Target, divalent-cation tolerance protein CutA: MTNGGPALVVLVTVPSDAQAVELGQRLVDERLAACVNVVPGITSIFMWEGRREEAAETLLLIKTRREGYPALQQRILELHPYSVPEILALAVVEGSPAYLQWVRDSVPVEGR

Starting nanobody (VHH), numbered sequentially along the chain: QVQLQESGGGLVQPGGSLRLSCAASGFTLGTYDMSWVRQAPGEGREWVSSIKSKGGRTYYADSVKGRFTIARDNVKNTLYLLMDSLKSDDTAVYYCARSNGHHYLAGDSWGQGTQVTVSS

Computed backbone of the complex, before any changes:
């Protein structure tokens, strides 16, 4: 059993489907993520300067390993169109062992 | 005082071209992320394009990629949107915004907008 933190699902929102696909492709190609699901058609509702805003966005569900998260976050910050991108990591408390091992193998980290 | 003023809109035939300008005052445009957002009649605001201050990377919505180009001129302190191959679906009021937040609608400064009308 490898010694490390849990797998992560990292939530990221972007303004369009094409941006989501391009970002996901880059993260997988650079081996910062094992898999990225692109979920189109979300509605983001938030308060900004005293007004309720509602707008379309696209959600990425990024599967990665905890040890790779700092590099993943840095790369998203470099590639993301927003000034303060939404990047939220959720710990995977349970998963099928073969899938979790595949996630670890897909995201190499030094000495891990 | 931070101000943004769009210009360059107008009436154009399908397939035509326009260049929108966004003159900035009260801040140095090249040091901020900047965006174009549009709003068609009866629709919500739609993100069009962004340019990052660091590295100058550009981003485009699916509907405009390959047809629109965002650019900035730091000498003139002006943001541009070069629009080619215009379609009727591009009819909207176009706004520039200084980006400072977590969403394309979370700009801290906005212009008054310039109307683009594409009619056959």
């Amino acid at each position: 059993m490898t010694n490390g933190g849990p797998a992560l699902v990292v939530l990221v929102t972007v303004p369009s489907d094409a941006q989501a696909v391009e970002l996901g492709q880059r993260l997988v190609d650079e081996r910062l993520a094992a898999c990225v699901n692109v979920v189109p058609g979300i509605t983001s509702i938030f308060m900004w300067e005293g007004r309720r805003e509602e707008a379309a966005e696209t959600l990425l569900l990024i599967k990665t390993r905890r040890e790779g998260y700092p590099a993943l976050q840095q790369r998203i910050l470099e590639l993301h169109p927003y000034s303060v991108p939404e990047i939220l990591a959720l710990a995977v408390v349970e998963g099928s062992p073969a899938y979790l091992q595949w996630v670890r193998d897909s995201v190499p980290v030094e000495g891990r | 005082q931070v101000q943004l003023q769009e210009s360059g809109g107008g009436l154009v035939q399908p397939g035509g071209s326009l260049r929108l300008s966004c003159a900035a005052s009260g801040f140095t445009l090249g040091t901020y992320d900047m965006s174009w957002v549009r709003q068609a009649p009866g629709e919500g605001r739609e993100w069009v394009s962004s340019i990052k201050s660091k590295g100058g990377r550009t981003y485009y919505a699916d509907s405009v990629k390959g047809r629109f180009t965002i650019a900035r001129d730091n000498v003139k302190n002006t943001l541009y949107l070069l629009m080619d191959s215009l379609k009727s679906d591009d009819t909207a009021v176009y706004y520039c915004a200084r980006s400072n937040g977590h969403h394309y609608l979370a700009g801290d400064s906005w212009g008054q907008g310039t109307q683009v009308t594409v009619s056959s």

All structures and effects on binding were computational predictions rather than measurements.

## Mutant 1: A106S

The edit A106S, in the binder's CDR3, left the predicted hold on the target neither tighter nor looser. Serine packed against target W48 as alanine had, and its hydroxyl found no hydrogen-bond partner on the target. Either small side chain appeared to fit beside the indole ring, and the starting design remained the baseline.

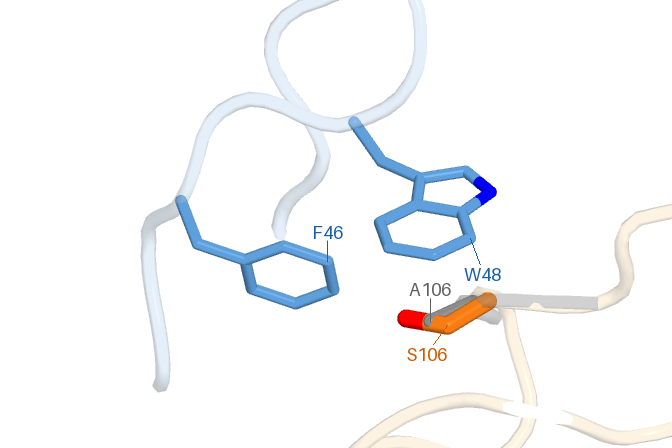
A106S is shown near target F46 and W48, with the old side chain gray, the new one orange and target residues blue. Throughout, dashed lines are the polar contacts of just the one model drawn; only those that persist from model to model count as bonds in the text.

## Mutant 2: N100G+G107A

For N100G+G107A, both in CDR3, the computed call was that binding went up. Binder position 100 only grazed target S83 and V84 before and after, and A107 kept the backbone hydrogen bond that G107 had made to target W48. The contacts therefore did not explain the gain. Relocating a flexible glycine may have helped the loop adopt its bound shape, but neither edit was tested alone. Both were carried forward as the new baseline.

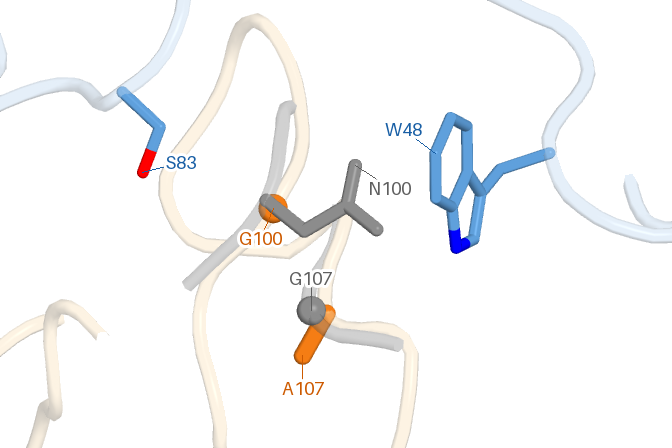
N100G+G107A is shown with target W48 and S83.

## Mutant 3: G101M+A106W

With G101M+A106W in CDR3, predicted binding fell far below the baseline. Binder G101 had formed a backbone-to-backbone hydrogen bond with target V84, while A106 had rested against target W48. The mutant could not be placed reliably, so its contacts were unknown. Two bulky side chains may have crowded a closely fitting loop, although their effects could not be separated.

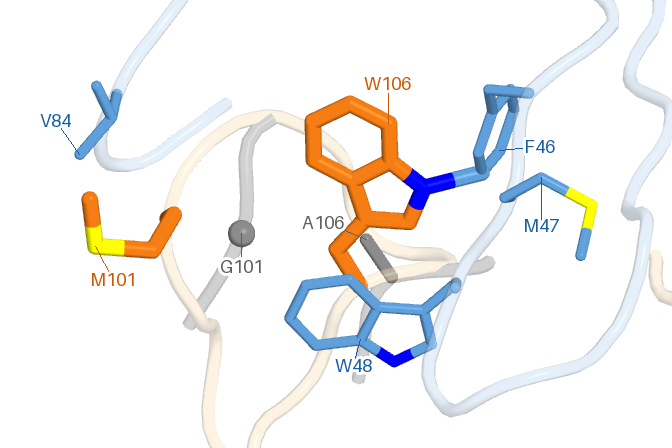
G101M+A106W is shown with target F46, M47, W48 and V84.

## Mutant 4: Y104V

The CDR3 edit Y104V loosened the modelled hold. Tyrosine had packed against target P15, A55 and Y82 and hydrogen-bonded to the A56 backbone. Valine retained only the Y82 contact, and binder L105 also lost its packing on target A55. New contacts from binder Y60 to target Q19, and from binder H103 to target Y82, apparently could not replace the reach of the aromatic side chain.

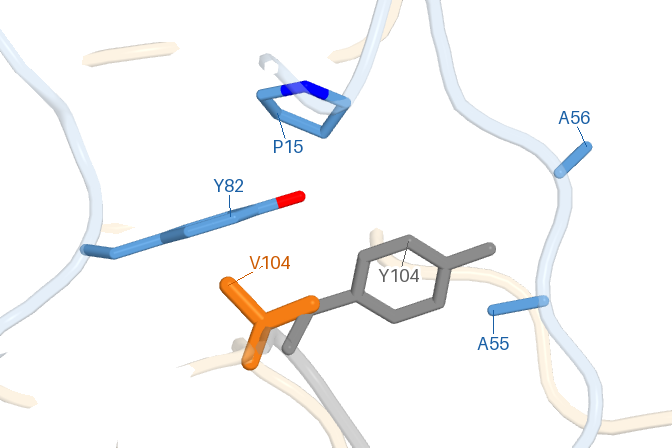
Y104V is shown with target P15, A55, A56 and Y82.

## Mutant 5: R57Y+S99T

For R57Y+S99T, in CDR2 and CDR3 respectively, the prediction was weaker binding. Tyrosine removed a positive charge that had sat near target R26, but only brushed target E78. Binder position 99 went from marginal contact with target S83 to a backbone hydrogen bond. Both changes looked harmless or helpful, so the contacts left the decline unexplained.

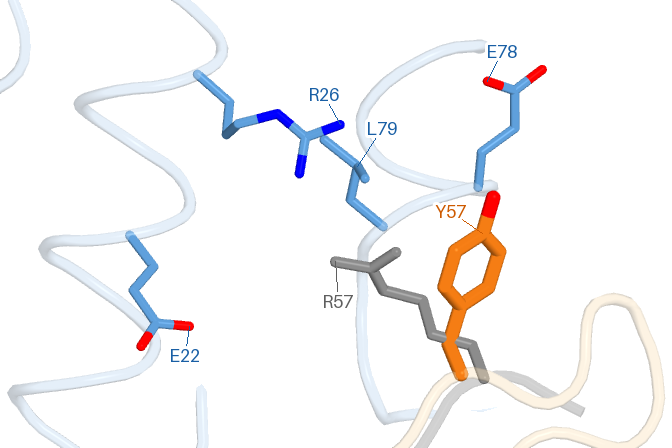
R57Y is shown with target E22, R26, E78 and L79.

## Mutant 6: Y59H+D108R

With Y59H+D108R, in CDR2 and CDR3 respectively, expected binding went down. Histidine kept the hydrogen bond to the target L79 backbone and the packing on H80 and P81, but lost tyrosine's packing on Q19 and L79. Binder position 108 remained peripheral, while the salt bridge between binder framework R45 and target E53 disappeared. The smaller ring, the charge reversal or both could have been responsible.

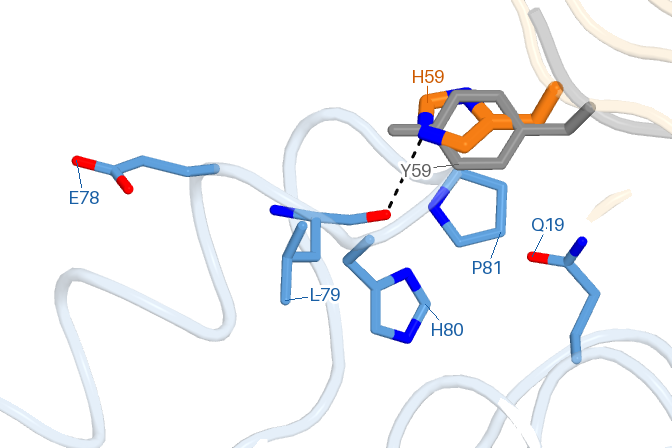
Y59H is shown with target Q19, L79, H80 and P81.

## Mutant 7: K52Y

The CDR2 edit K52Y made the predicted hold far looser. Lysine had hydrogen-bonded to the backbones of target H80 and Y82 while lying against P81. No dependable bound arrangement emerged for tyrosine. A flexible chain ending in an ammonium group suits backbone carbonyls, and a rigid phenol probably could not reproduce that geometry.

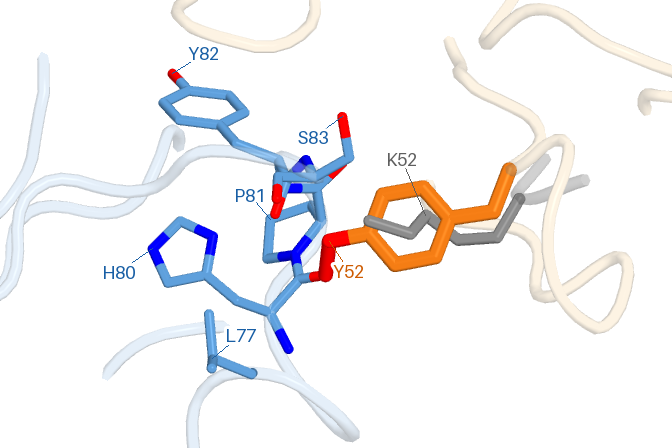
K52Y is shown with target H80, P81, Y82 and S83.

## Mutant 8: R57L+A106L

For R57L+A106L, in CDR2 and CDR3 respectively, the computed call was a large drop in binding. In the baseline, binder R57 lay near the like-charged target R26 and binder A106 packed on target W48. The mutant's placement was too uncertain to assign contacts. Leucine may have been too large at position 106, but the loss of arginine could also have contributed.

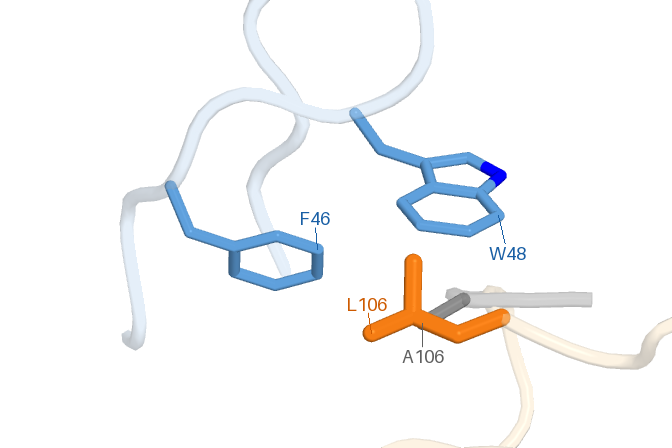
A106L is shown with target F46 and W48.

## Mutant 9: A107E

With A107E in CDR3, modelled binding went down. The backbone hydrogen bond to target W48 was lost, and glutamate made only glancing contact with target W48 and E49. A longer, acidic side chain near the acidic E49 may have pushed this part of the loop out of position.

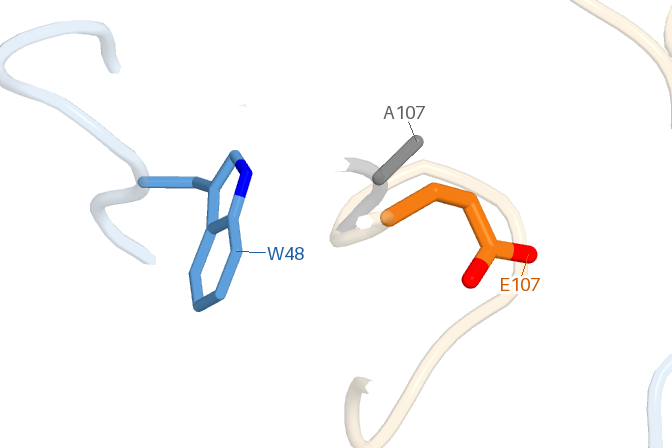
A107E is shown with target W48.

## Mutant 10: A106I

The CDR3 edit A106I loosened the predicted hold. Isoleucine reached target F46 as well as W48, but binder H102 lost its packing on both, and binder A107 lost its backbone hydrogen bond to W48. Binder G101 gained a backbone bond to target S83, and binder L105 gained packing on target F46 and E53. The larger side chain seemed to have displaced contacts more valuable than those it added.

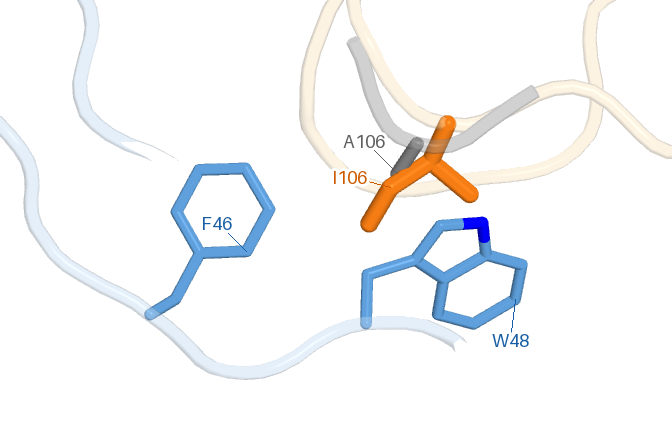
A106I is shown with target F46 and W48.

## Mutant 11: A106V

For A106V, the prediction was weaker binding than the baseline. Valine also added contact with target F46, while target W48 lost both the packing of binder H102 and the hydrogen bond with binder A107. Gains by binder G101 at target S83 and binder L105 at target E53 did not compensate. Together with the tolerated serine, this suggested that position 106 had room for only a very small residue.

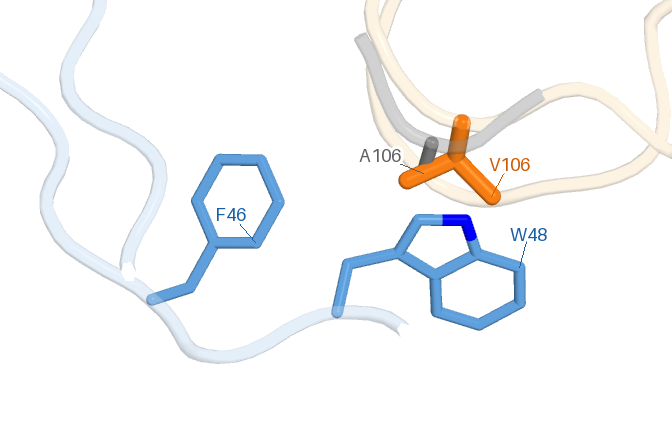
A106V is shown with target F46 and W48.

## Mutant 12: Y104F

With Y104F in CDR3, predicted binding stayed about level, and the edit was not retained. Phenylalanine preserved the packing on target P15, A55 and Y82 but lacked the hydrogen bond to the A56 backbone. Set beside Y104V, this implied that the ring mattered more than the hydroxyl.

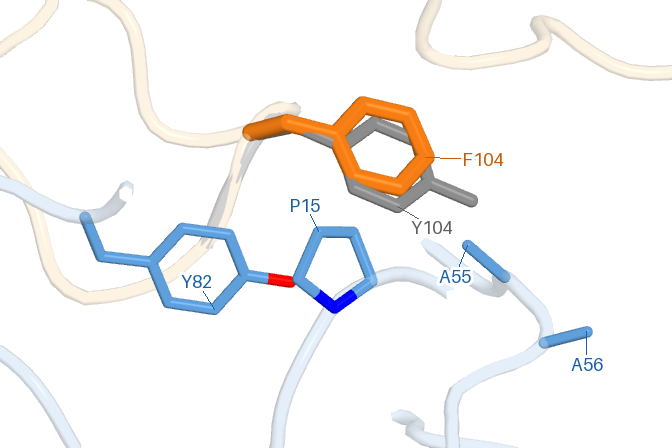
Y104F is shown with target P15, A55, A56 and Y82.

## Mutant 13: H103F

The CDR3 edit H103F made the computed hold much looser. Phenylalanine kept histidine's packing on target F46 and E57 and added S44, while binder L105 gained contact with target E53. These contacts did not account for the drop. One possibility was that the polar imidazole suited the neighbourhood of the acidic E57 better than a nonpolar ring.

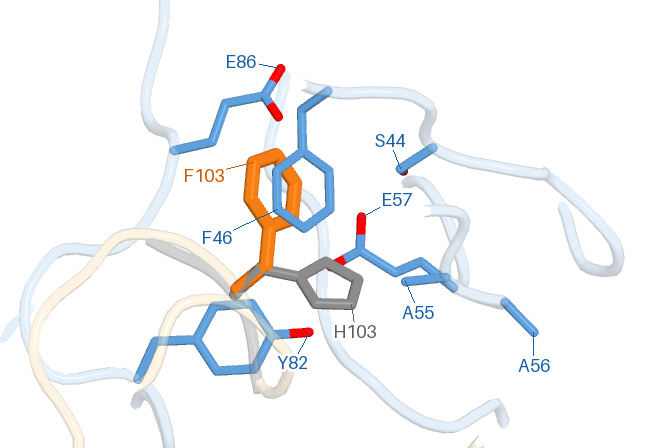
H103F is shown with target residues including S44, F46, E57 and Y82.

## Mutant 14: G100K+G101S

For G100K+G101S in CDR3, the computed call was that binding went down. Both new side chains packed on target W48, which neither glycine had done. Binder S101 kept the backbone bond to target V84 and added one to S83, and binder L105 reached target E53. The added contacts gave no reason for the decline, although the loop may have depended on the backbone freedom of one or both glycines.

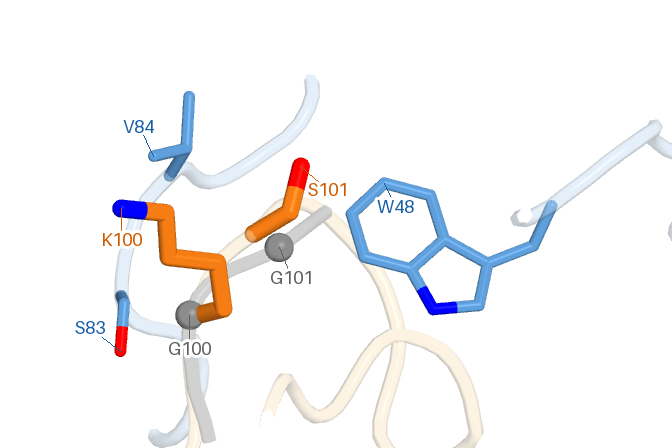
G100K+G101S is shown with target W48, S83 and V84.

## Mutant 15: S99Q

With S99Q in CDR3, predicted binding went up, and this mutant became the baseline. Glutamine, like serine, only skimmed target S83. Elsewhere, binder L105 gained packing on target E53, and binder Y104 lost its hydrogen bond to the target A56 backbone. An indirect adjustment of the loop was plausible, but the L105 contact had also appeared in poorer mutants and could not alone explain the gain.

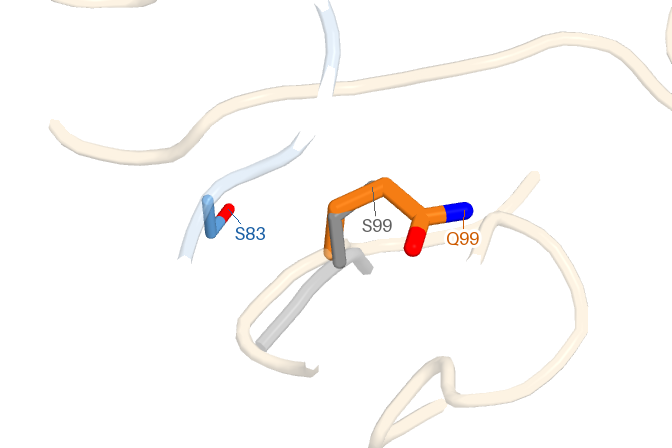
S99Q is shown with target S83.

## Mutant 16: H102F

The CDR3 edit H102F left the modelled hold about the same as in the new baseline, and was not carried forward. Phenylalanine maintained packing on target F46 and W48 but not V84, while binder G101 gained a backbone bond to target S83. Either flat ring appeared to suit this aromatic patch.

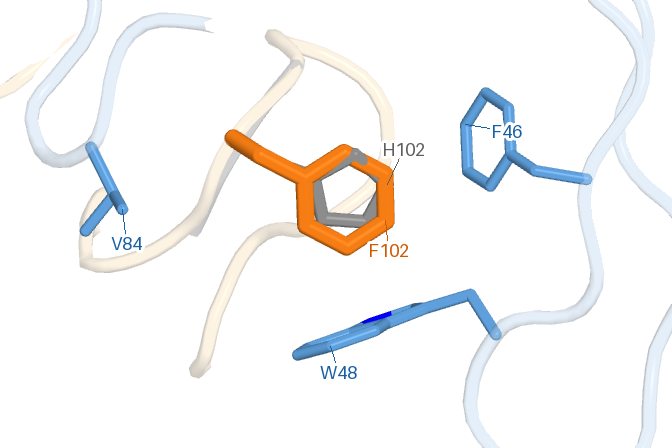
H102F is shown with target F46, W48 and V84.

## Resulting design

The best design was mutant 15, carrying S99Q+N100G+G107A. Its predicted binding was far better than that of the starting nanobody, although the interface was modelled with only moderate confidence.

Final sequence: QVQLQESGGGLVQPGGSLRLSCAASGFTLGTYDMSWVRQAPGEGREWVSSIKSKGGRTYYADSVKGRFTIARDNVKNTLYLLMDSLKSDDTAVYYCARQGGHHYLAADSWGQGTQVTVSS

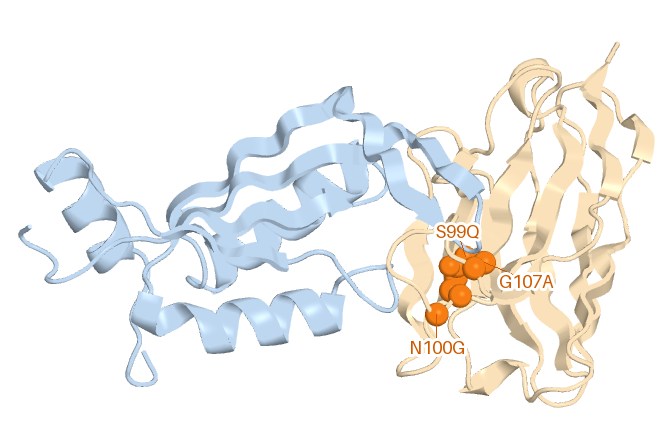
The whole final complex is shown with the target pale blue, the binder pale orange and side chains that differ from the start as orange spheres.

## What the predictions favored

The predictions favored a CDR3 fitted closely around target F46 and W48. On the binder, this meant histidine or phenylalanine at 102, histidine at 103, alanine or serine at 106, and alanine at 107 with its backbone bonded to target W48. They also favored an aromatic ring at 104 against target P15 and Y82, glutamine at 99, and glycines at 100 and 101, the latter bonded to the target V84 backbone.

In CDR2, the preferred designs kept lysine at 52 and tyrosine at 59 against the target stretch from L79 to Y82. Binder D33, R45, W47 and D62 also contacted the target but were never varied.

The predictions argued against bulk or branching at 106, glutamate at 107, valine at 104 and, most strongly among single edits, phenylalanine at 103 or tyrosine at 52. Extra contacts alone were a poor guide, and the predicted gains came from modest CDR3 edits beside the main contacting side chains.